Binding a helical surface of an imine deaminase

A surface made largely of short side chains offers a binder little to grip, and charged residues among them must be paired or left access to water. This was the problem posed by a site on the reactive intermediate/imine deaminase from Actinomycetota, where helices and adjoining loops displayed alanine, valine and glycine alongside an arginine and several carboxylates.

The target sequence: MSVSTVLTPSVPRPVGPYSSAVRAGDWLILSGQLGRIPDSGQLVDGGSAAQTRQILANIVAILGDCAASLADVAKTTIFVTDIGSLEEVNATYAEVFGEFRPARSMVEVAALPGGAAVEIEVWAHLG

The starting design, a 90-residue minibinder: SMSEEEKLRALQEFKARLLAAETQEEARAILLEMAELFGVPVSDGVLTEVSREVFSLMKAVGPELSPYDMFNFFKTFVRKASKEERARAQ

Co-folded model of the target and the binder:
Amino acid sequence: MSVSTVLTPSVPRPVGPYSSAVRAGDWLILSGQLGRIPDSGQLVDGGSAAQTRQILANIVAILGDCAASLADVAKTTIFVTDIGSLEEVNATYAEVFGEFRPARSMVEVAALPGGAAVEIEVWAHLG
Amino acid sequence: SMSEEEKLRALQEFKARLLAAETQEEARAILLEMAELFGVPVSDGVLTEVSREVFSLMKAVGPELSPYDMFNFFKTFVRKASKEERARAQ
Repeated sequence: MSVSTVLTPSVPRPVGPYSSAVRAGDWLILSGQLGRIPDSGQLVDGGSAAQTRQILANIVAILGDCAASLADVAKTTIFVTDIGSLEEVNATYAEVFGEFRPARSMVEVAALPGGAAVEIEVWAHLG
Repeated sequence: SMSEEEKLRALQEFKARLLAAETQEEARAILLEMAELFGVPVSDGVLTEVSREVFSLMKAVGPELSPYDMFNFFKTFVRKASKEERARAQ
């Protein structure tokens, strides 16, 4: 099983030593996504709710770049800087995933890059 | 056949209509038109299932999606739902 970088033109290029997505056999593994606007790369205004919306749109776009969908997502990990935002994050998350129920972790962390309030990582299985 | 400019314009119009849809049934009718225009084969059962997911997606993050991202989601989900429908029929 080899690992290869996958092109993701629908989201900003990484500004560090990582890829937005890699493929390892049948697994598609995304880096943690922040609520950054694709064109500008800036975090959206509006706190955890707005950031969650942008994150999930970015994840949908990346999956689409890879000919995958939310139906392929096996695991999500949600990082927040304030666990009190759980309800807001859950509301948008539930609407996006609909009837899909990937395995999920959610944890509070001390800080996220760029002062972000939310970060979401997904693993998808393409087979 | 459509030029790339015509495709983008059509998808922009479908995105605007899907954002404005107030019910799953309205979204379904719009998706049927889009499927017919772009030649996406879809059964009635699959279209009903996909329309529920697209309706929810557009409510949640529709403004943040490009017209192409919306269309790619639609095509991919139709493909996967059609595969599941065929499997159930066996």

The binder met the site mainly through its third and fourth helices. The third lay against target R53, A57, V60 and V96, while the fourth ran along target A67 to D72 and reached target S10 and F100. Each round altered the running best, initially the starting design. All structures described here were computed, so every effect on binding is a prediction rather than a measurement.

1. For the binder carrying A60Y, the predicted association with the target was disfavored relative to the running best. Binder A60, in the third helix, had rested against target E95 and V96 while its backbone hydrogen-bonded to target R53. The tyrosine variant could not be placed reliably, perhaps because a space suited to a methyl group could not admit a phenol ring.

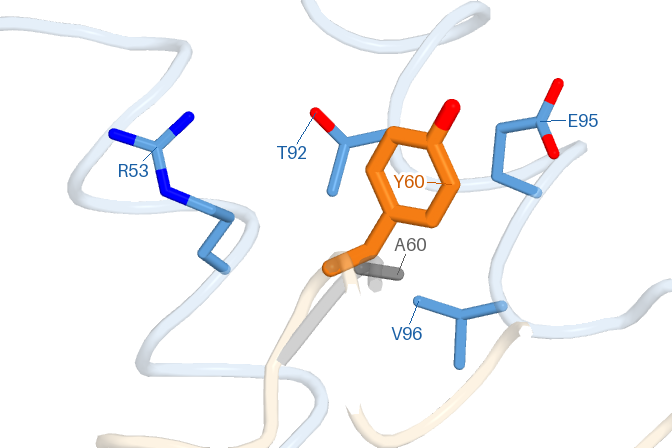
A60Y beside target R53, T92, E95 and V96, with the old side chain gray, the new one orange and target residues blue, as in all close-ups. These views use one predicted model apiece and draw its polar contacts as dashes; the description keeps to bonds found in a majority of the models.

2. All told, the D69Y variant was predicted to bind the target more weakly. Binder D69, in the fourth helix, had hydrogen-bonded to target S10 and touched A61, though it lay near the like charge of target D65. Tyrosine gave no dependable binding geometry, suggesting that removing the charge did not make up for replacing a compact hydrogen-bond acceptor.

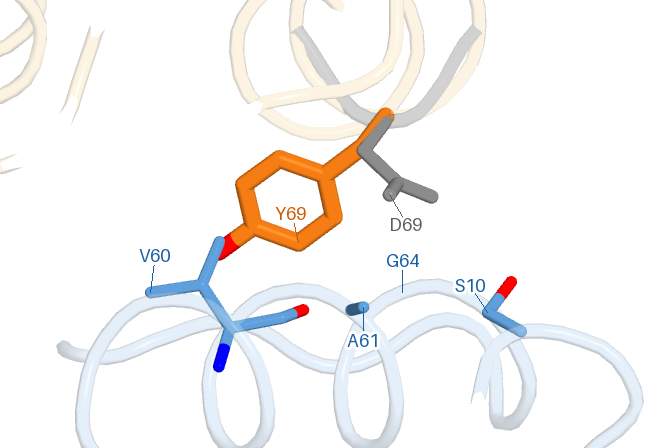
D69Y, laid onto the earlier design's pose, with target S10, V60, A61 and G64.

3. In modelled binding, D69L against the running best ended with the advantage to the running best. Leucine resembles aspartate in its branching, but its side chain could not reproduce the hydrogen bond to target S10. That loss was a plausible cause, although the variant's own contacts remained uncertain.

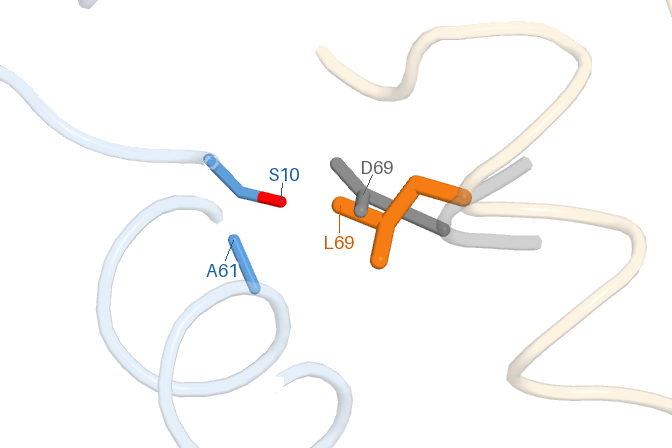
D69L with target S10 and A61.

4. With L65F and D69L together, the computed association was disfavored relative to the running best. Binder L65, in the loop between the two contacting helices, had covered target A57 and V60. No well-defined complex emerged, and because D69L had already fared worse alone, the effect of the phenylalanine could not be separated.

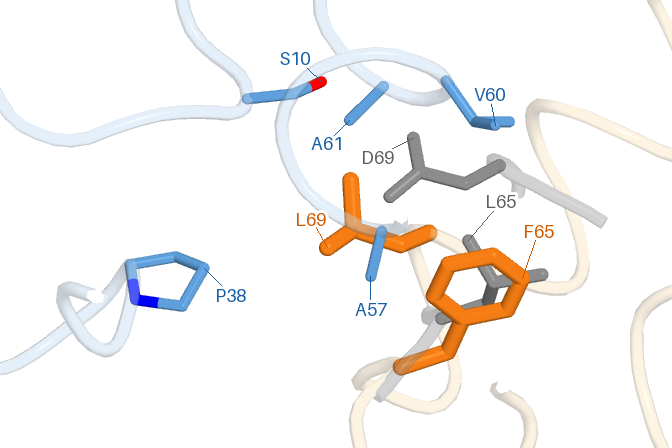
D69L and L65F with target S10, P38, A57, V60 and A61.

5. Overall, the T76M variant was expected to bind the target more weakly. Binder T76, in the fourth helix, had sat against the target loop residues A68 and S69. The methionine variant had no settled position on the target, and its longer side chain may have crowded that loop.

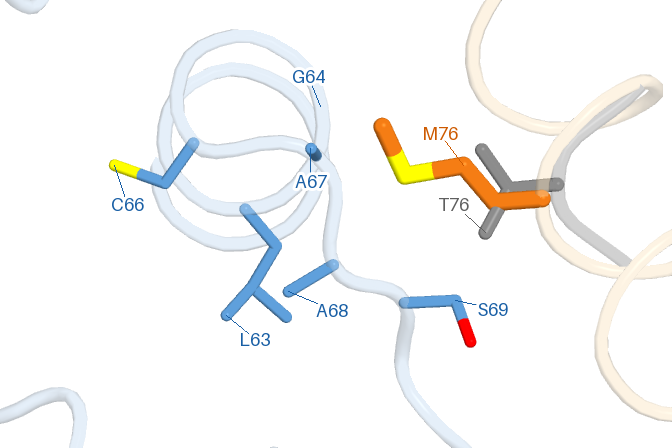
T76M with target L63, G64, C66, A67, A68 and S69.

6. When E64D was set against the running best, the running best held the advantage in predicted binding. Binder E64, in the third helix, had lain across target Q54 and A57. Aspartate kept the charge but was shorter by a methylene, so reach or packing surface probably mattered, though the new arrangement was too uncertain to confirm this.

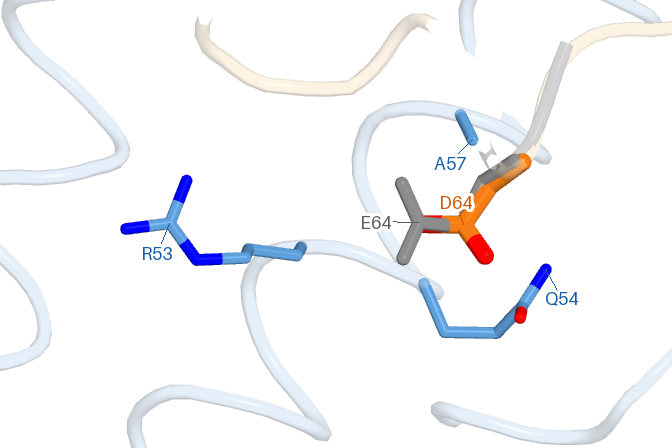
E64D with target R53, Q54 and A57.

7. For the binder carrying E64R, the modelled association was disfavored relative to the running best. Arginine had ample length to replace the glutamate against target Q54 and A57, yet yielded no trustworthy placement. A positive charge close to target R53 was one possible obstacle.

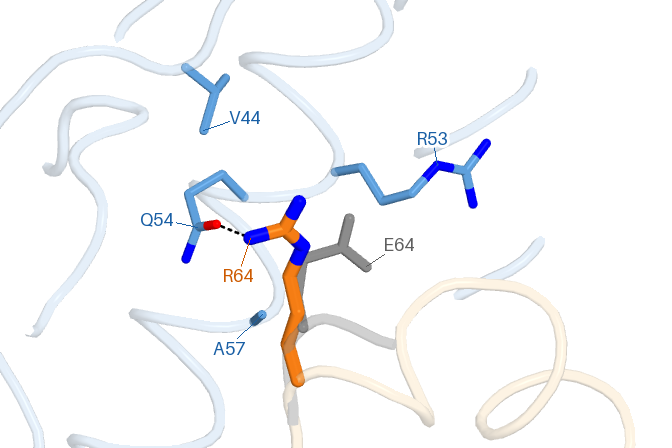
E64R with target V44, R53, Q54 and A57.

8. On balance, the D69E variant was predicted to bind more weakly. Glutamate preserved the carboxylate that had engaged target S10 but held it farther from the backbone, and the complex became ill-defined. Taken with the tyrosine and leucine results, this suggested that the position depended on the short reach of aspartate as well as its polarity.

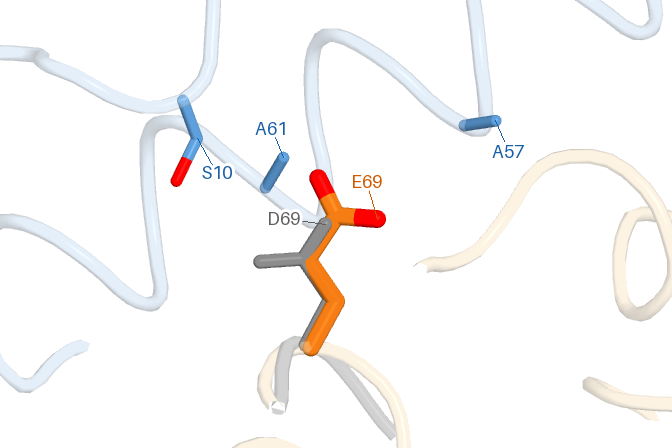
D69E, laid onto the earlier design's pose, with target S10, A57 and A61.

9. Between K80F and the running best, the computed binding advantage went to the running best. Binder K80, in the fourth helix, had leaned on target D72 and formed a salt bridge with it. The variant's contacts could not be established, but a phenyl ring would presumably have left that carboxylate without its partner.

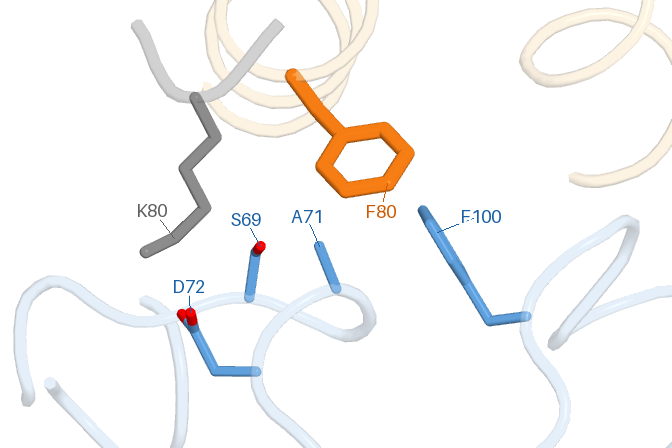
K80F with target S69, A71, D72 and F100.

10. With A60F, the predicted association was disfavored relative to the running best. The alanine's fit against target E95 and V96 gave way to an uncertain binding mode, as it had with tyrosine. Since the ring fared poorly with or without a hydroxyl group, bulk was the likelier difficulty.

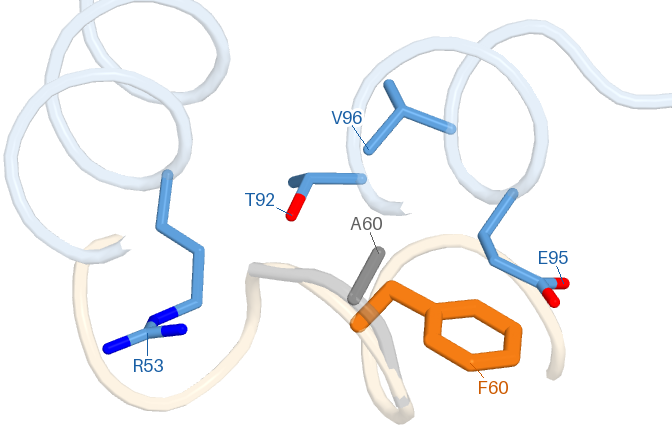
A60F with target R53, T92, E95 and V96.

11. All told, the V61M variant was expected to bind the target more weakly. Binder V61, in the third helix, had nestled among target R53, A57 and V96. Methionine produced no reliable fit, possibly because a long, flexible chain was a poor replacement for a compact, branched one. The starting design remained the running best.

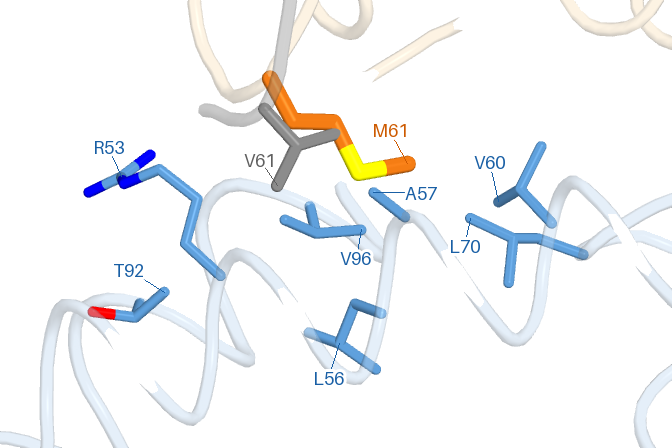
V61M with target R53, L56, A57, V60, L70, T92 and V96.

12. K59Y with T76G, compared with the running best, gave the advantage in predicted binding to the variant. Binder K59, in the third helix, had only grazed target R53 and E95, whereas tyrosine packed against E95. Glycine gave up the threonine's packing on target A68 and S69, keeping just a faint contact with S69. Elsewhere, binder L57 reached target V96, binder E64 formed a salt bridge with target R53, and binder D69 was no longer close to target D65, although binder K80 lost its packing on target D72. Added ring surface, reduced bulk beside the loop, or both may have let the binder settle differently. Both substitutions were carried forward.

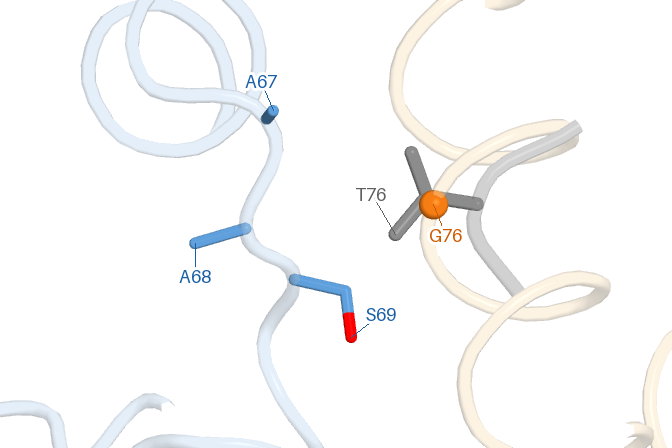
T76G with target A67, A68 and S69.

13. For the binder carrying E64S and K83R, the computed association was strongly disfavored relative to the running best. Binder E64 had packed against target R53 and Q54 and paired with the charge of R53, while binder K83, in the fourth helix, had made no lasting contact. The variant could not be positioned with confidence. Shortening residue 64 was the more obvious suspect, but neither substitution was tested alone.

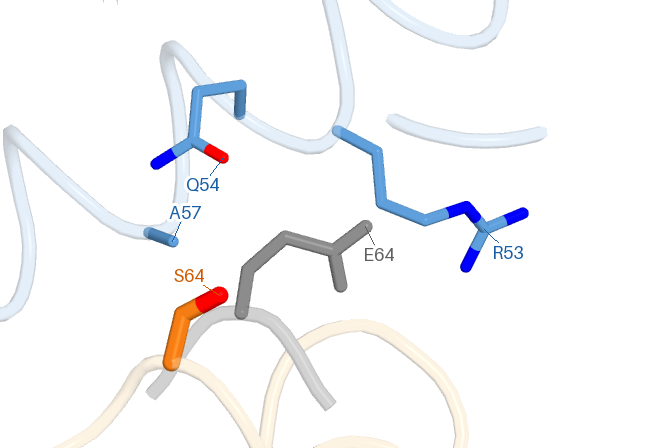
E64S with target R53, Q54 and A57.

14. Overall, the R52P variant was predicted to bind the target far more weakly. Binder R52 had held no persistent contact with the target, and the variant's placement was unresolved, so contacts did not explain the result. Proline lacks a backbone amide hydrogen and may have distorted the third helix, on which much of the interface rested.

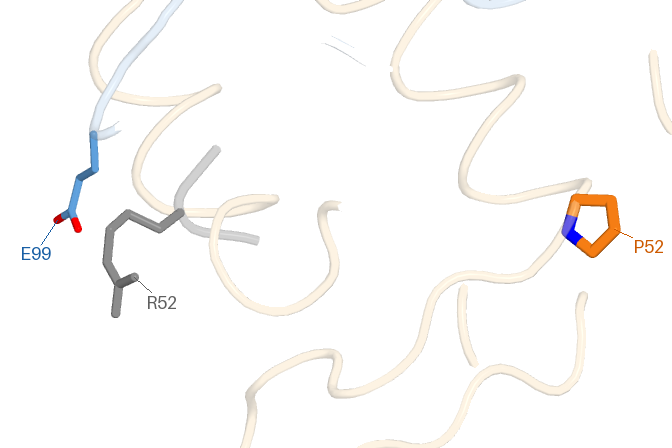
R52P, laid onto the earlier design's pose, with target E99.

15. When L57I was set against the running best, the variant held the advantage in modelled binding. In the binder's third helix, leucine had touched target V60 and V96, whereas isoleucine touched L70 and V96. Binder F73 lost its contact with target L70, while binder R79 and K83 picked up hydrogen bonds to the backbone of target A67 and G127, respectively. Moving a methyl branch had apparently adjusted the seating of both helices. L57I was retained.

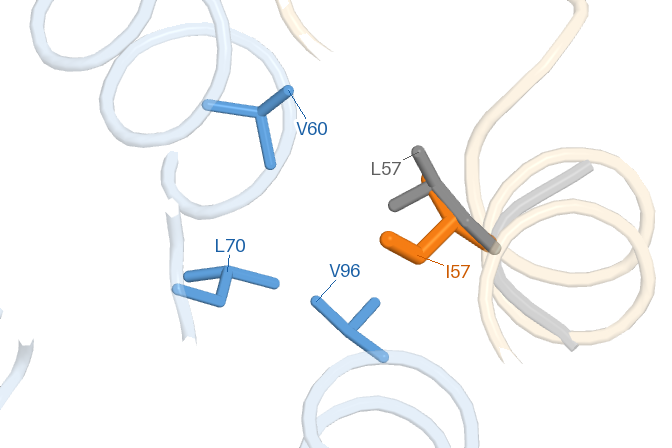
L57I with target V60, L70 and V96.

16. With G76A and K80R, the predicted association was on par with the running best. Alanine packed against target A68 and S69, which glycine had merely brushed. Arginine kept the lysine's contact with target A71 and its salt bridge to D72, and added packing on D72. However, binder F77 lost contact with target L70, and binder K83 lost its hydrogen bond to target G127. The gains and losses may have cancelled, and neither substitution was kept.

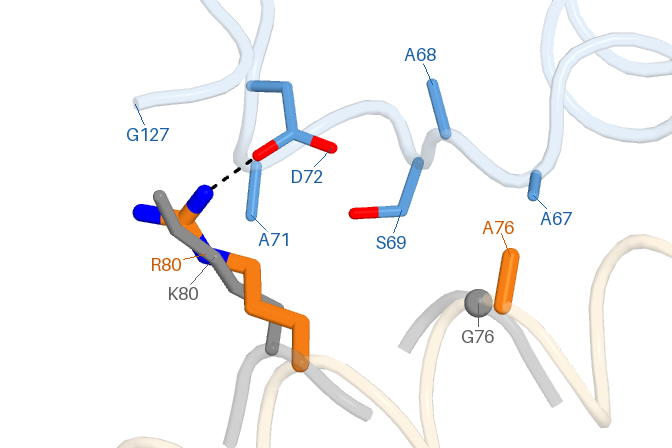
K80R and G76A with target A67, A68, S69, A71, D72 and G127.

17. All told, the F73S variant was predicted to bind the target far more strongly. Binder F73, in the fourth helix, had pressed on target V60, whereas serine scarcely reached target V60 and S69. Binder I57 also lost its contact with target V96. These reduced contacts did not explain so large a gain, though the ring may have hindered a comfortable fit of the surrounding surfaces. F73S was carried forward.

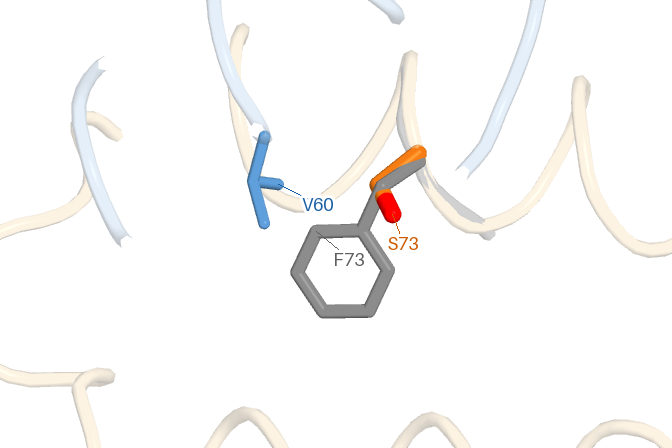
F73S with target V60.

18. Between S56R and the running best, the computed binding advantage went to the variant. Binder S56, in the third helix, had made only glancing contact with target E95. Arginine hydrogen-bonded to the backbone of target V96 and lay against G98, probably because its length brought a donor within reach of the main chain. Binder R52 lost a salt bridge to target E99 and binder V61 lost contact with target V96, but binder E53 also escaped the like charge of E99. S56R joined the running best.

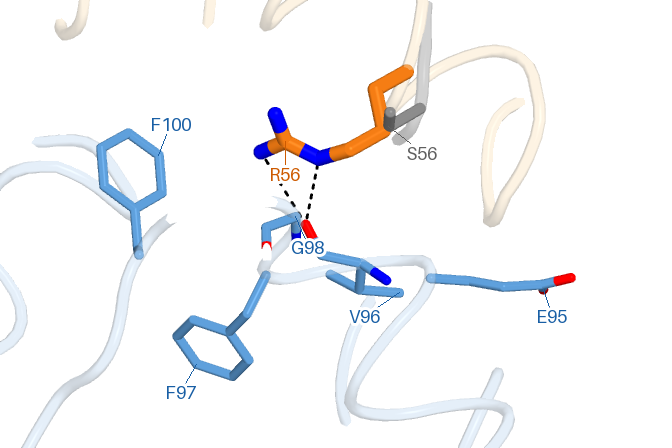
S56R with target E95, V96, F97, G98 and F100.

19. For the binder carrying E64L, the predicted association was favored over the running best. Leucine touched the same target residues as glutamate, namely R53, Q54 and A57, and by this stage the glutamate had no longer shown its salt bridge to R53. A nonpolar side chain probably suited the alanine methyl and the neighboring hydrocarbon stems better than an unpaired carboxylate did, a reading consistent with the poor showing of aspartate, arginine and serine. E64L was kept, although binder D69 again lay near the like charge of target D65.

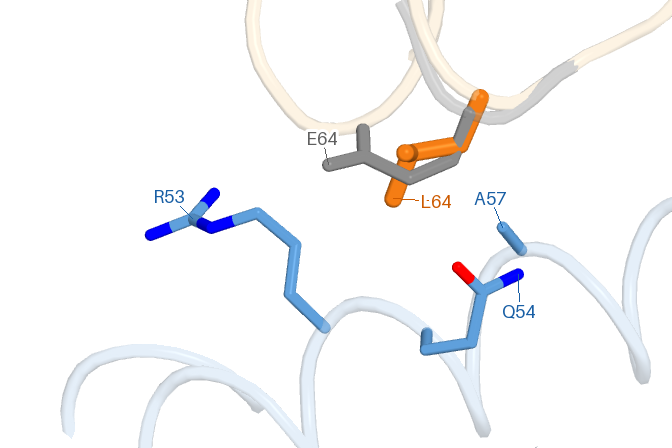
E64L with target R53, Q54 and A57.

The best design overall carried S56R, L57I, K59Y, E64L, F73S and T76G. It ranked far above the start in predicted binding, and its interface was modelled with confidence.

The final sequence: SMSEEEKLRALQEFKARLLAAETQEEARAILLEMAELFGVPVSDGVLTEVSREVFRIMYAVGPLLSPYDMFNSFKGFVRKASKEERARAQ

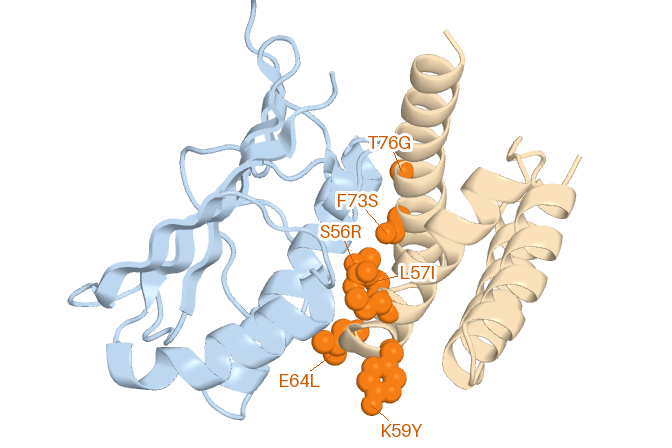
The whole final complex, with the target pale blue, the binder pale orange and the side chains that differ from the start as orange spheres.

Along the binder's third helix and the following loop, the predictions favored aliphatic side chains of closely matched size. Binder I57 met target L70, binder V61 met target A57, binder L64 covered target R53, Q54 and A57, and binder L65 covered target A57 and V60. Binder position 60 was best left as alanine, tucked against target E95 and V96 with its backbone bonded to target R53. Further packing came from binder E53 on target F100, binder N72 on target G64, and the ring of binder F77 on target S69, A71 and F100.

Around this packing, the predictions favored polar groups of suitable reach: a long donor, binder R56, for the backbone of target V96; a short acceptor, binder D69, for target S10; and a cation at binder position 80 for target D72. Binder K83 added a hydrogen bond to the backbone of target G127. Small residues were preferred at binder position 73 and probably at 76, although glycine and alanine there were only tested alongside other substitutions, as was tyrosine at 59.

The binder changes that the predictions disfavored were aromatic rings at 60 or 80, methionine at 61 or 76, short polar or positive side chains at 64, proline at 52 within the helix, and every replacement tried for D69. On the whole, they favored a binder that laid compact nonpolar groups over the target's short side chains and placed its polar groups where a partner was within reach.